Substitutions in a nanobody against a DUF4160 protein

A tyrosine on one of the target's helices sat at the middle of the site, between a hydrophobic strand and a group of charged helical residues. The target was a DUF4160 domain-containing protein from Bacteroidota, and the binder was a nanobody. Every structure and every change in binding was computed by a model, not measured.

Target sequence: MPTLFIIFGLRFYFYADEHLPIHIHIENGDGRAKINIDPIKTVYNKGIKPQDIKKAIRIIETYQDEIIEKWNEFHGE

Starting nanobody: QLQLVESGGGLVQAGGSMRLSCAASRNVREMFMGWHRQAPGKQRELVAKILLNLTRYADSVKGRFTISRDNTKNTVYLQMNSLKVEDTAVYYCAAFDLEDMEDYWGQGTQVTVSS

Backbone model:
């Protein structure tokens, strides 16, 4: 599962499966979460602190189109 | 207490190339970094921005400008190719830090494209 980047101690990465909706996974020492990208929505959060989720959402909002492009590249588009 | 210093601006002929540099006084790896420009009498506009390996460009510069970074030098670059007279502006380096929600701006560097 390739890491897209690590920022604020959060690892942003894609799973190998390509099921829709387009989504990204994040994890840190506290836990993990899954966030859909279009529309942006937290699917689940297992232990990541609210402030870290807020930072993740801000990054995803700011770079949504670019993250979608990376997702398509990774899943063989 | 972050200082951003732009360099590399000057006079260039239309169709030419120029590379701007933005040196940061400390580590900016986890900041939104970007280039903005302001032509006389116009509002400042985003040119390009970068976070880690994610980049985004204004439509007017796509395919001609490239933003990049060198974390070992705390420096962000703007490579400008196929320059047009309408690219004439003061170019500003900017940083935004999500940890403290603060914006930082350089003093700007003039780019003048002559026909």
């Amino acid at each position: 599962m390739p890491t897209l980047f690590i920022i604020f101690g959060l690892r942003f990465y894609f799973y190998a499966d390509e099921h829709l909706p387009i989504h990204i996974h994040i994890e840190n020492g506290d836990g993990r979460a899954k966030i859909n990208i279009d529309p942006i929505k937290t699917v689940y959060n297992k232990g990541i602190k609210p402030q870290d989720i807020k930072k993740a959402i801000r990054i995803i909002e700011t770079y949504q189109d670019e993250i979608i492009e990376k997702w398509n590249e990774f899943h063989g588009e | 207490q972050l200082q951003l210093v732009e360099s590399g601006g000057g006079l260039v002929q239309a169709g030419g190339s120029m590379r701007l540099s933005c040196a940061a006084s400390r580590n900016v790896r986890e900041m939104f970094m970007g280039w903005h420009r302001q032509a006389p009498g116009k509002q400042r506009e985003l040119v390009a921005k970068i976070l880690l390996n994610l980049t985004r460009y204004a439509d007017s510069v796509k395919g001609r400008f490239t933003i990049s970074r060198d974390n070992t030098k705390n420096t962000v670059y703007l490579q400008m190719n196929s320059l047009k007279v309408e690219d004439t502006a003061v170019y500003y380096c900017a940083a935004f830090d999500l940890e403290d929600m603060e914006d930082y701006w350089g003093q700007g560097t003039q780019v003048t494209v002559s026909s």

Numbering ran sequentially along each chain, without an antibody scheme. At the start, the binder's Phe32, Lys49, Leu51 and Leu54 surrounded that tyrosine, Tyr63. CDR1 and CDR2 met the target strand from Leu4 to Ile7, while CDR3 covered Phe8 in the adjoining loop and the helical Lys55, Arg58 and Ile59.

With glycine in place of Asn53 and lysine in place of Arg56, both in CDR2, the first candidate was predicted to grip the target worse than the start. Asn53 had hydrogen-bonded to the backbone of target Leu4, and Arg56 had formed salt bridges with target Asp65 and Glu66. No reliable pose emerged, neither substitution could be blamed alone, and both were dropped.

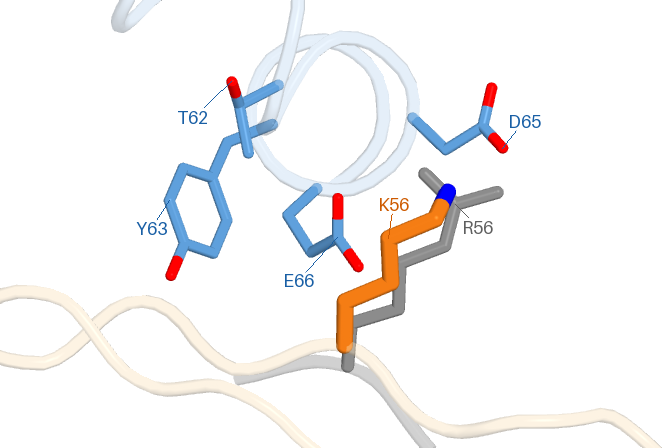
Lysine (orange) in place of Arg56 (gray), with target Thr62, Tyr63, Asp65 and Glu66 in blue. In every panel, a dashed line is a polar contact in that particular model; a bond that most other predictions lack is treated as absent in the text.

For arginine in place of Leu52 in CDR2, predicted affinity declined from the best design so far. The leucine had rested against target Phe5 and Ile7, so a charge may have suited this hydrophobic patch poorly in the starting loop. The model could not place this candidate with confidence, and leucine stayed.

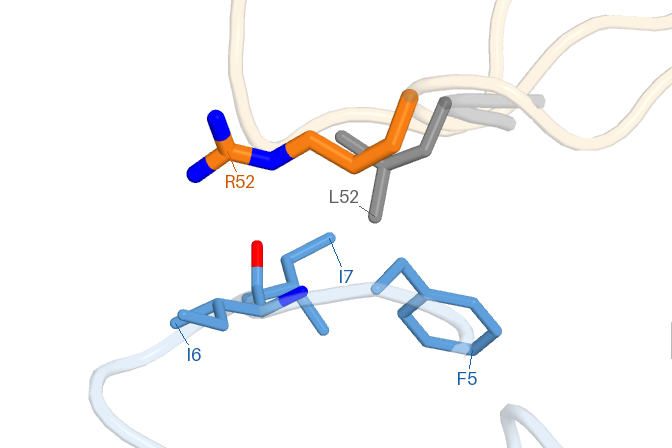
Arginine in place of Leu52, beside target Phe5, Ile6 and Ile7.

Isoleucine in place of Asn53 was entered as no predicted change from the best design so far. The hydrogen bond to the target's Leu4 backbone gave way to packing against Leu4 and Phe5, apparently an even trade. It was not kept.

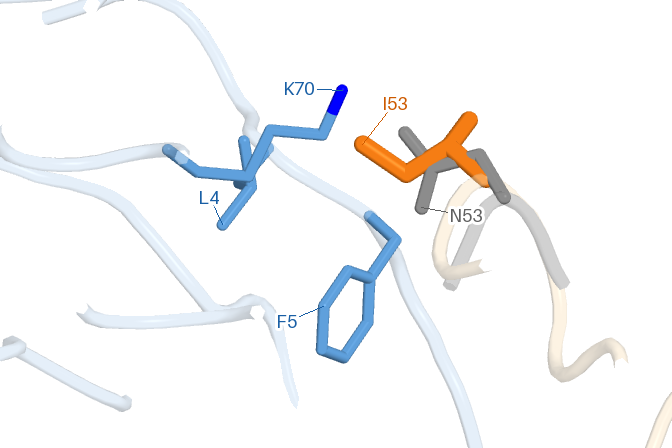
Isoleucine in place of Asn53, with target Leu4, Phe5 and Lys70.

The model suggested that methionine in place of Leu98 in CDR3 left affinity where it was. Methionine preserved the contacts with target Phe8, Arg58 and Ile59 and also reached Lys55. Either hydrophobic side chain seemed to fill the space, and leucine was retained.

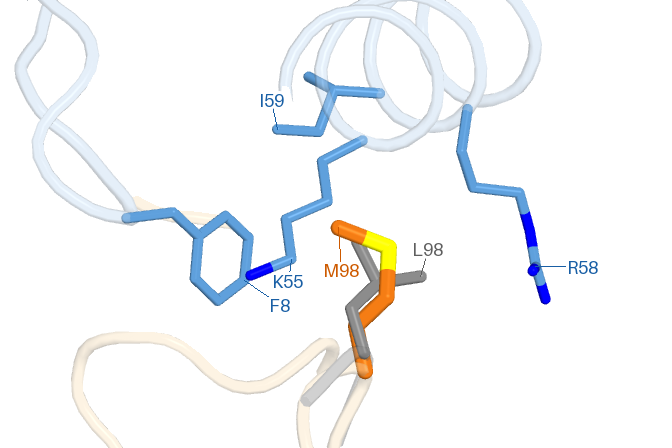
Methionine in place of Leu98, among target Phe8, Lys55, Arg58 and Ile59.

Asparagine was tried in place of Glu99 in CDR3; binding held steady, per the model. Packing against target Phe8 survived, and the salt bridge to Lys55 became a hydrogen bond, which may have sufficed. Binder Lys49 shifted from target Tyr63 to Thr62, and binder Arg56 stopped packing against Glu66. Glutamate stayed.

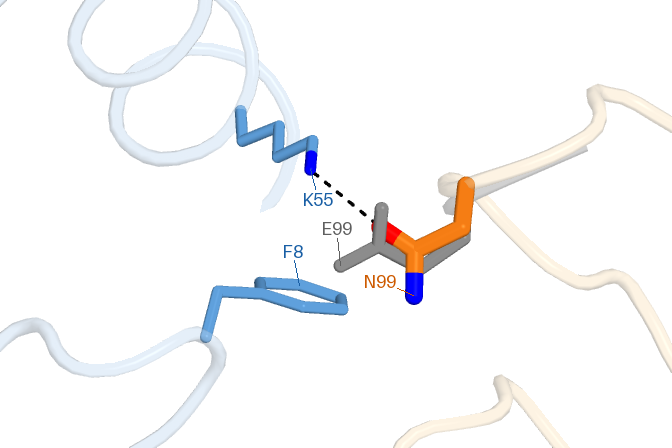
Asparagine in place of Glu99, beside target Phe8 and Lys55.

With leucine in place of Thr55 in CDR2 and glutamate in place of Asp103 in CDR3, the predicted grip was about the same. Either residue at 55 only grazed target Tyr63 and Glu66, and neither acid at 103 made lasting contact. Binder Arg29 lost its hydrogen bond to the target's Ile6 backbone. The start remained the best design so far.

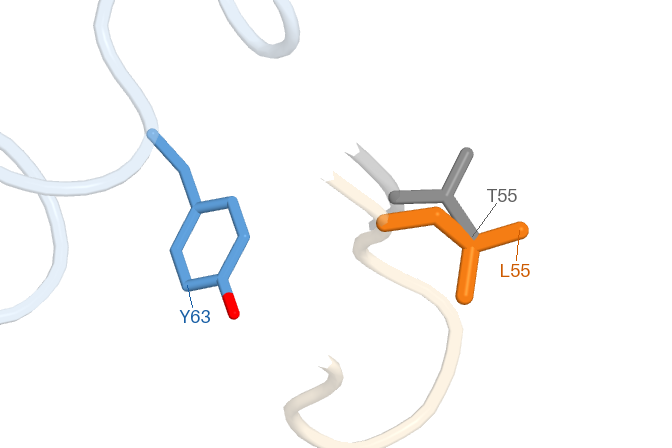
Leucine in place of Thr55, near target Tyr63.

For arginine in place of Leu52 together with leucine in place of Thr55, predicted affinity improved. Arg52 kept the packing against target Phe5 and Ile7, as its long aliphatic stem allows, and added a hydrogen bond to the Ile6 backbone. Binder Arg29 lost its bond to that backbone, binder Leu51 lost its backbone bond to target Tyr63, and Leu55 merely brushed target Glu66. Since arginine alone had fared worse, Leu55 may have helped the loop accommodate it, though the contacts did not show how. Both substitutions were carried forward.

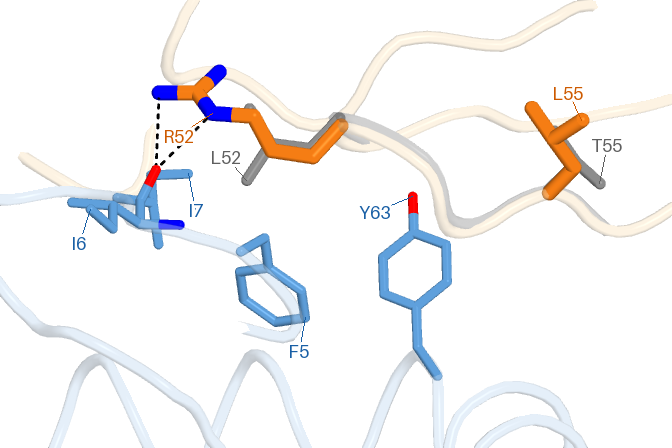
Arginine in place of Leu52 and leucine in place of Thr55, with target Phe5, Ile6, Ile7 and Tyr63.

Leucine in place of Glu99 with aspartate in place of Met101, both in CDR3, was entered as a large predicted regression from the new best design so far. Leucine could offer target Lys55 neither a salt bridge nor a hydrogen bond, and aspartate put a charge where methionine had skimmed target Arg58. With no dependable pose, the cause stayed open, and the pair was discarded.

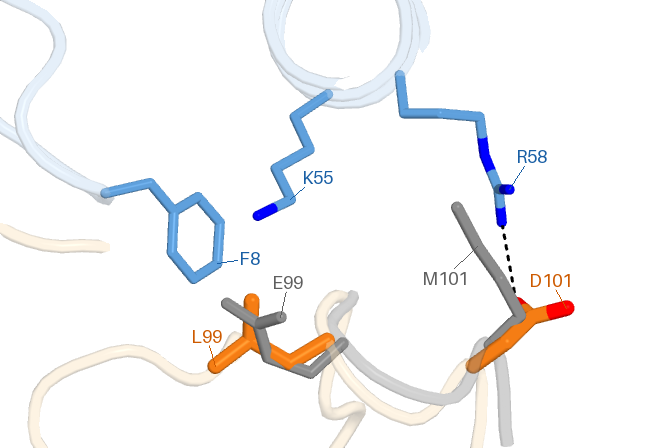
Leucine in place of Glu99 and aspartate in place of Met101, with target Phe8, Lys55 and Arg58.

The model suggested that isoleucine in place of Asn53, now alongside Arg52 and Leu55, left affinity far lower than before. It found no convincing pose, although the same substitution had been neutral earlier. The hydrogen bond to target Leu4 perhaps mattered more in the altered loop. Asparagine stayed.

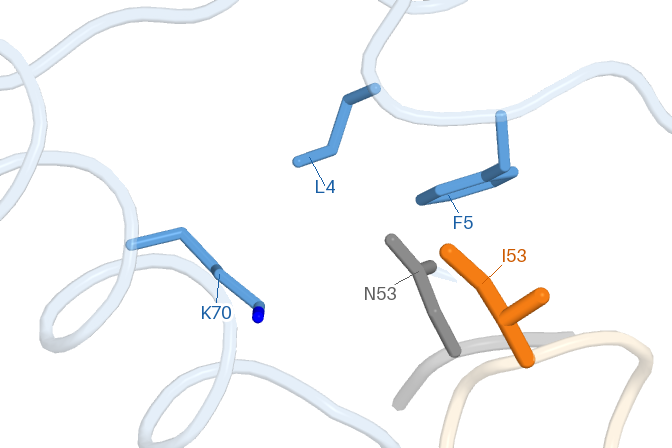
Isoleucine in place of Asn53, near target Leu4, Phe5 and Lys70.

Histidine was tried in place of Leu55, with tryptophan in place of Phe96 in CDR3; modelled binding dropped sharply. Phe96 had lain against target Arg58, while Leu55 had hardly reached Glu66. A bulkier ring or lost support for Arg52 could have been responsible, but the pose was too uncertain to tell. Neither was kept.

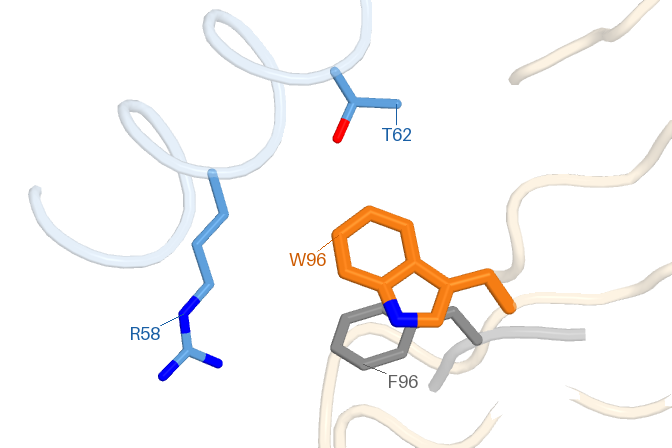
Tryptophan in place of Phe96, beside target Arg58 and Thr62.

With tryptophan in place of Phe32 in CDR1 and methionine in place of Asn53, the binder was predicted to grip far worse. Phe32 had fitted against target Arg58, Ile59, Thr62 and Tyr63, where tryptophan may have been crowded. Methionine could not reproduce asparagine's hydrogen bond to target Leu4. The candidate lacked a trustworthy pose and was set aside.

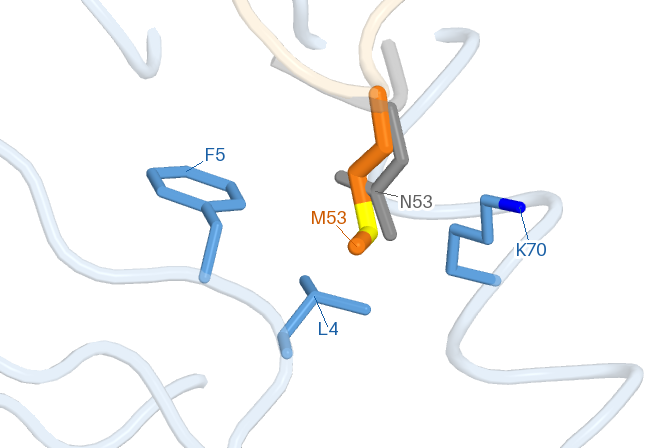
Methionine in place of Asn53, laid onto the earlier design's pose, with target Leu4, Phe5 and Lys70.

For histidine in place of Leu51 and leucine in place of Arg56, both in CDR2, predicted affinity declined steeply. The pair put a polar ring where leucine had nestled among target Ile7, Ile59 and Tyr63, and removed the charge facing Asp65 and Glu66. Either could have hurt, and no clear pose distinguished them. Both were dropped.

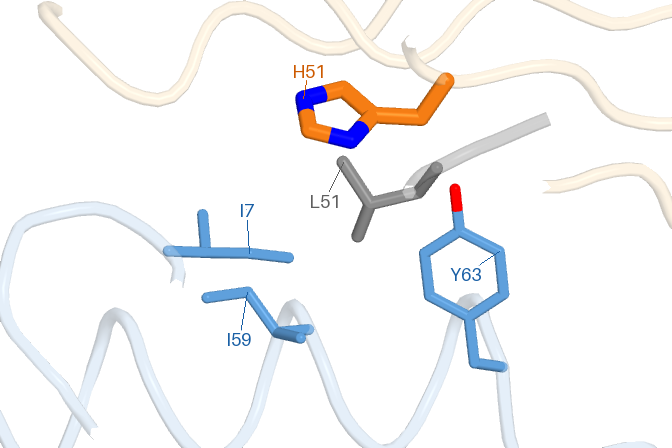
Histidine in place of Leu51, among target Ile7, Ile59 and Tyr63.

Isoleucine in place of Leu51 with glycine in place of Arg56 was entered as a predicted regression. Ile51 kept target Ile7 and Tyr63 but missed Ile59, glycine lost the salt bridges, and binder Leu54 left target Ile67. New backbone hydrogen bonds from binder residues 51 and 54 to Tyr63, and a salt bridge from binder Lys49 to Glu66, apparently did not compensate. The pair was not kept.

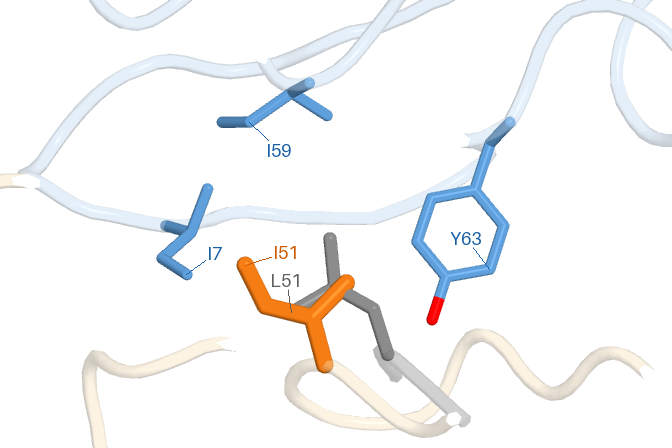
Isoleucine in place of Leu51, among target Ile7, Ile59 and Tyr63.

The model suggested that methionine in place of both Leu51 and Phe96 left affinity far lower. Flexible chains may have matched the hollow by target Ile59 and the surface of Arg58 less well than leucine and a flat ring had, although no firm pose was available to check. The best design so far stood.

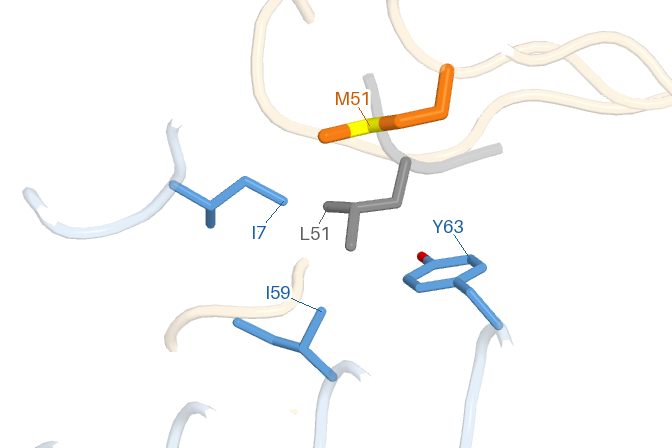
Methionine in place of Leu51, among target Ile7, Ile59 and Tyr63.

Isoleucine was tried in place of Phe32; binding rose, per the model. The smaller side chain kept target Thr62 and Tyr63 but gave up Arg58 and Ile59. Meanwhile the binder's Lys49, Leu54 and Met101 gained packing against target Thr62, Lys70 and Arg58, respectively. Removing the ring plausibly let the surrounding loops settle closer. Ile32 was carried forward.

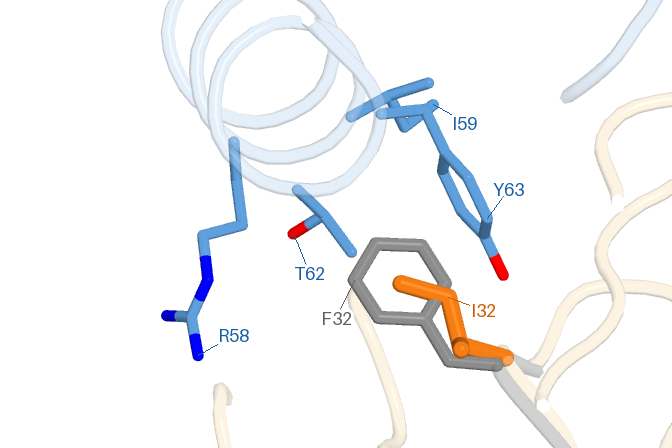
Isoleucine in place of Phe32, with target Arg58, Ile59, Thr62 and Tyr63.

With lysine in place of Arg56 and tyrosine in place of Asp103, the binder was predicted to grip better than the best design so far. Lysine retained the packing against target Tyr63 and Glu66 and the Glu66 salt bridge, but lost a hydrogen bond that arginine by then made to the Thr62 backbone. Position 103 still had no lasting contact, so the contacts did not explain the gain. Both substitutions were kept.

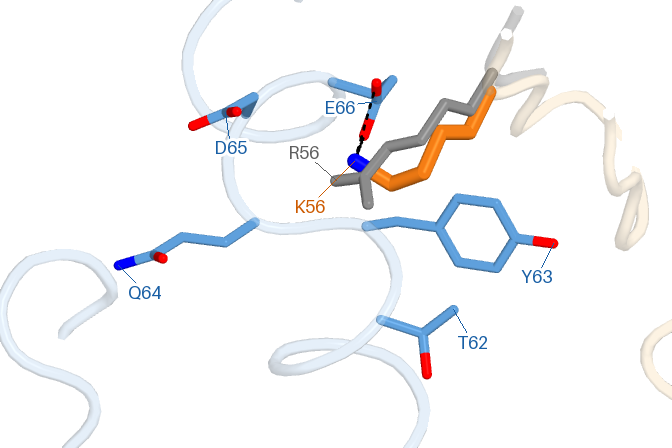
Lysine in place of Arg56, with target Thr62, Tyr63, Asp65 and Glu66.

That candidate was the best overall, carrying Ile32, Arg52, Leu55, Lys56 and Tyr103. Its interface was modelled with confidence, and its predicted binding was far better than that of the start.

Final nanobody: QLQLVESGGGLVQAGGSMRLSCAASRNVREMIMGWHRQAPGKQRELVAKILRNLLKYADSVKGRFTISRDNTKNTVYLQMNSLKVEDTAVYYCAAFDLEDMEYYWGQGTQVTVSS

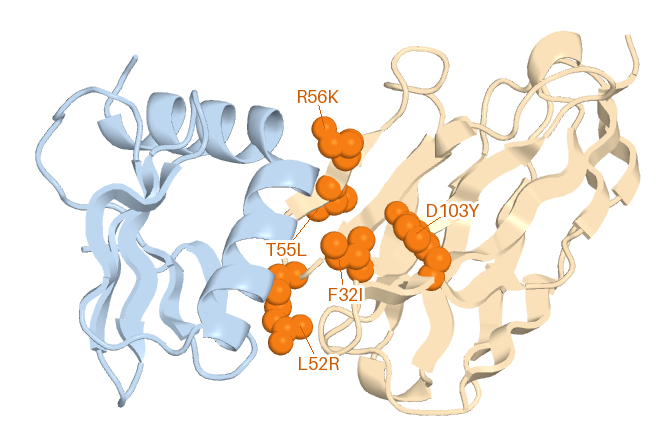
The final complex, with the target in pale blue, the binder in pale orange and the side chains that differ from the start as orange spheres.

The predictions favored a hydrophobic core around target Ile7, Ile59 and Tyr63, built from the binder's Ile32, Leu51 and Leu54. Along the target strand, they favored hydrogen bonds to the backbone from Asn53 and Arg52, the latter helping only with Leu55 present. At the edges they favored a positive side chain at binder position 56 facing Glu66, leucine or methionine at 98 against Phe8, and a polar partner for Lys55 at 99. They argued against isoleucine at 53 once Arg52 and Leu55 were in place. Extra bulk at 32, replacement of Leu51 or Phe96, an uncharged residue at 56 and a hydrophobic one at 99 also looked worth avoiding, though each was seen only alongside another substitution.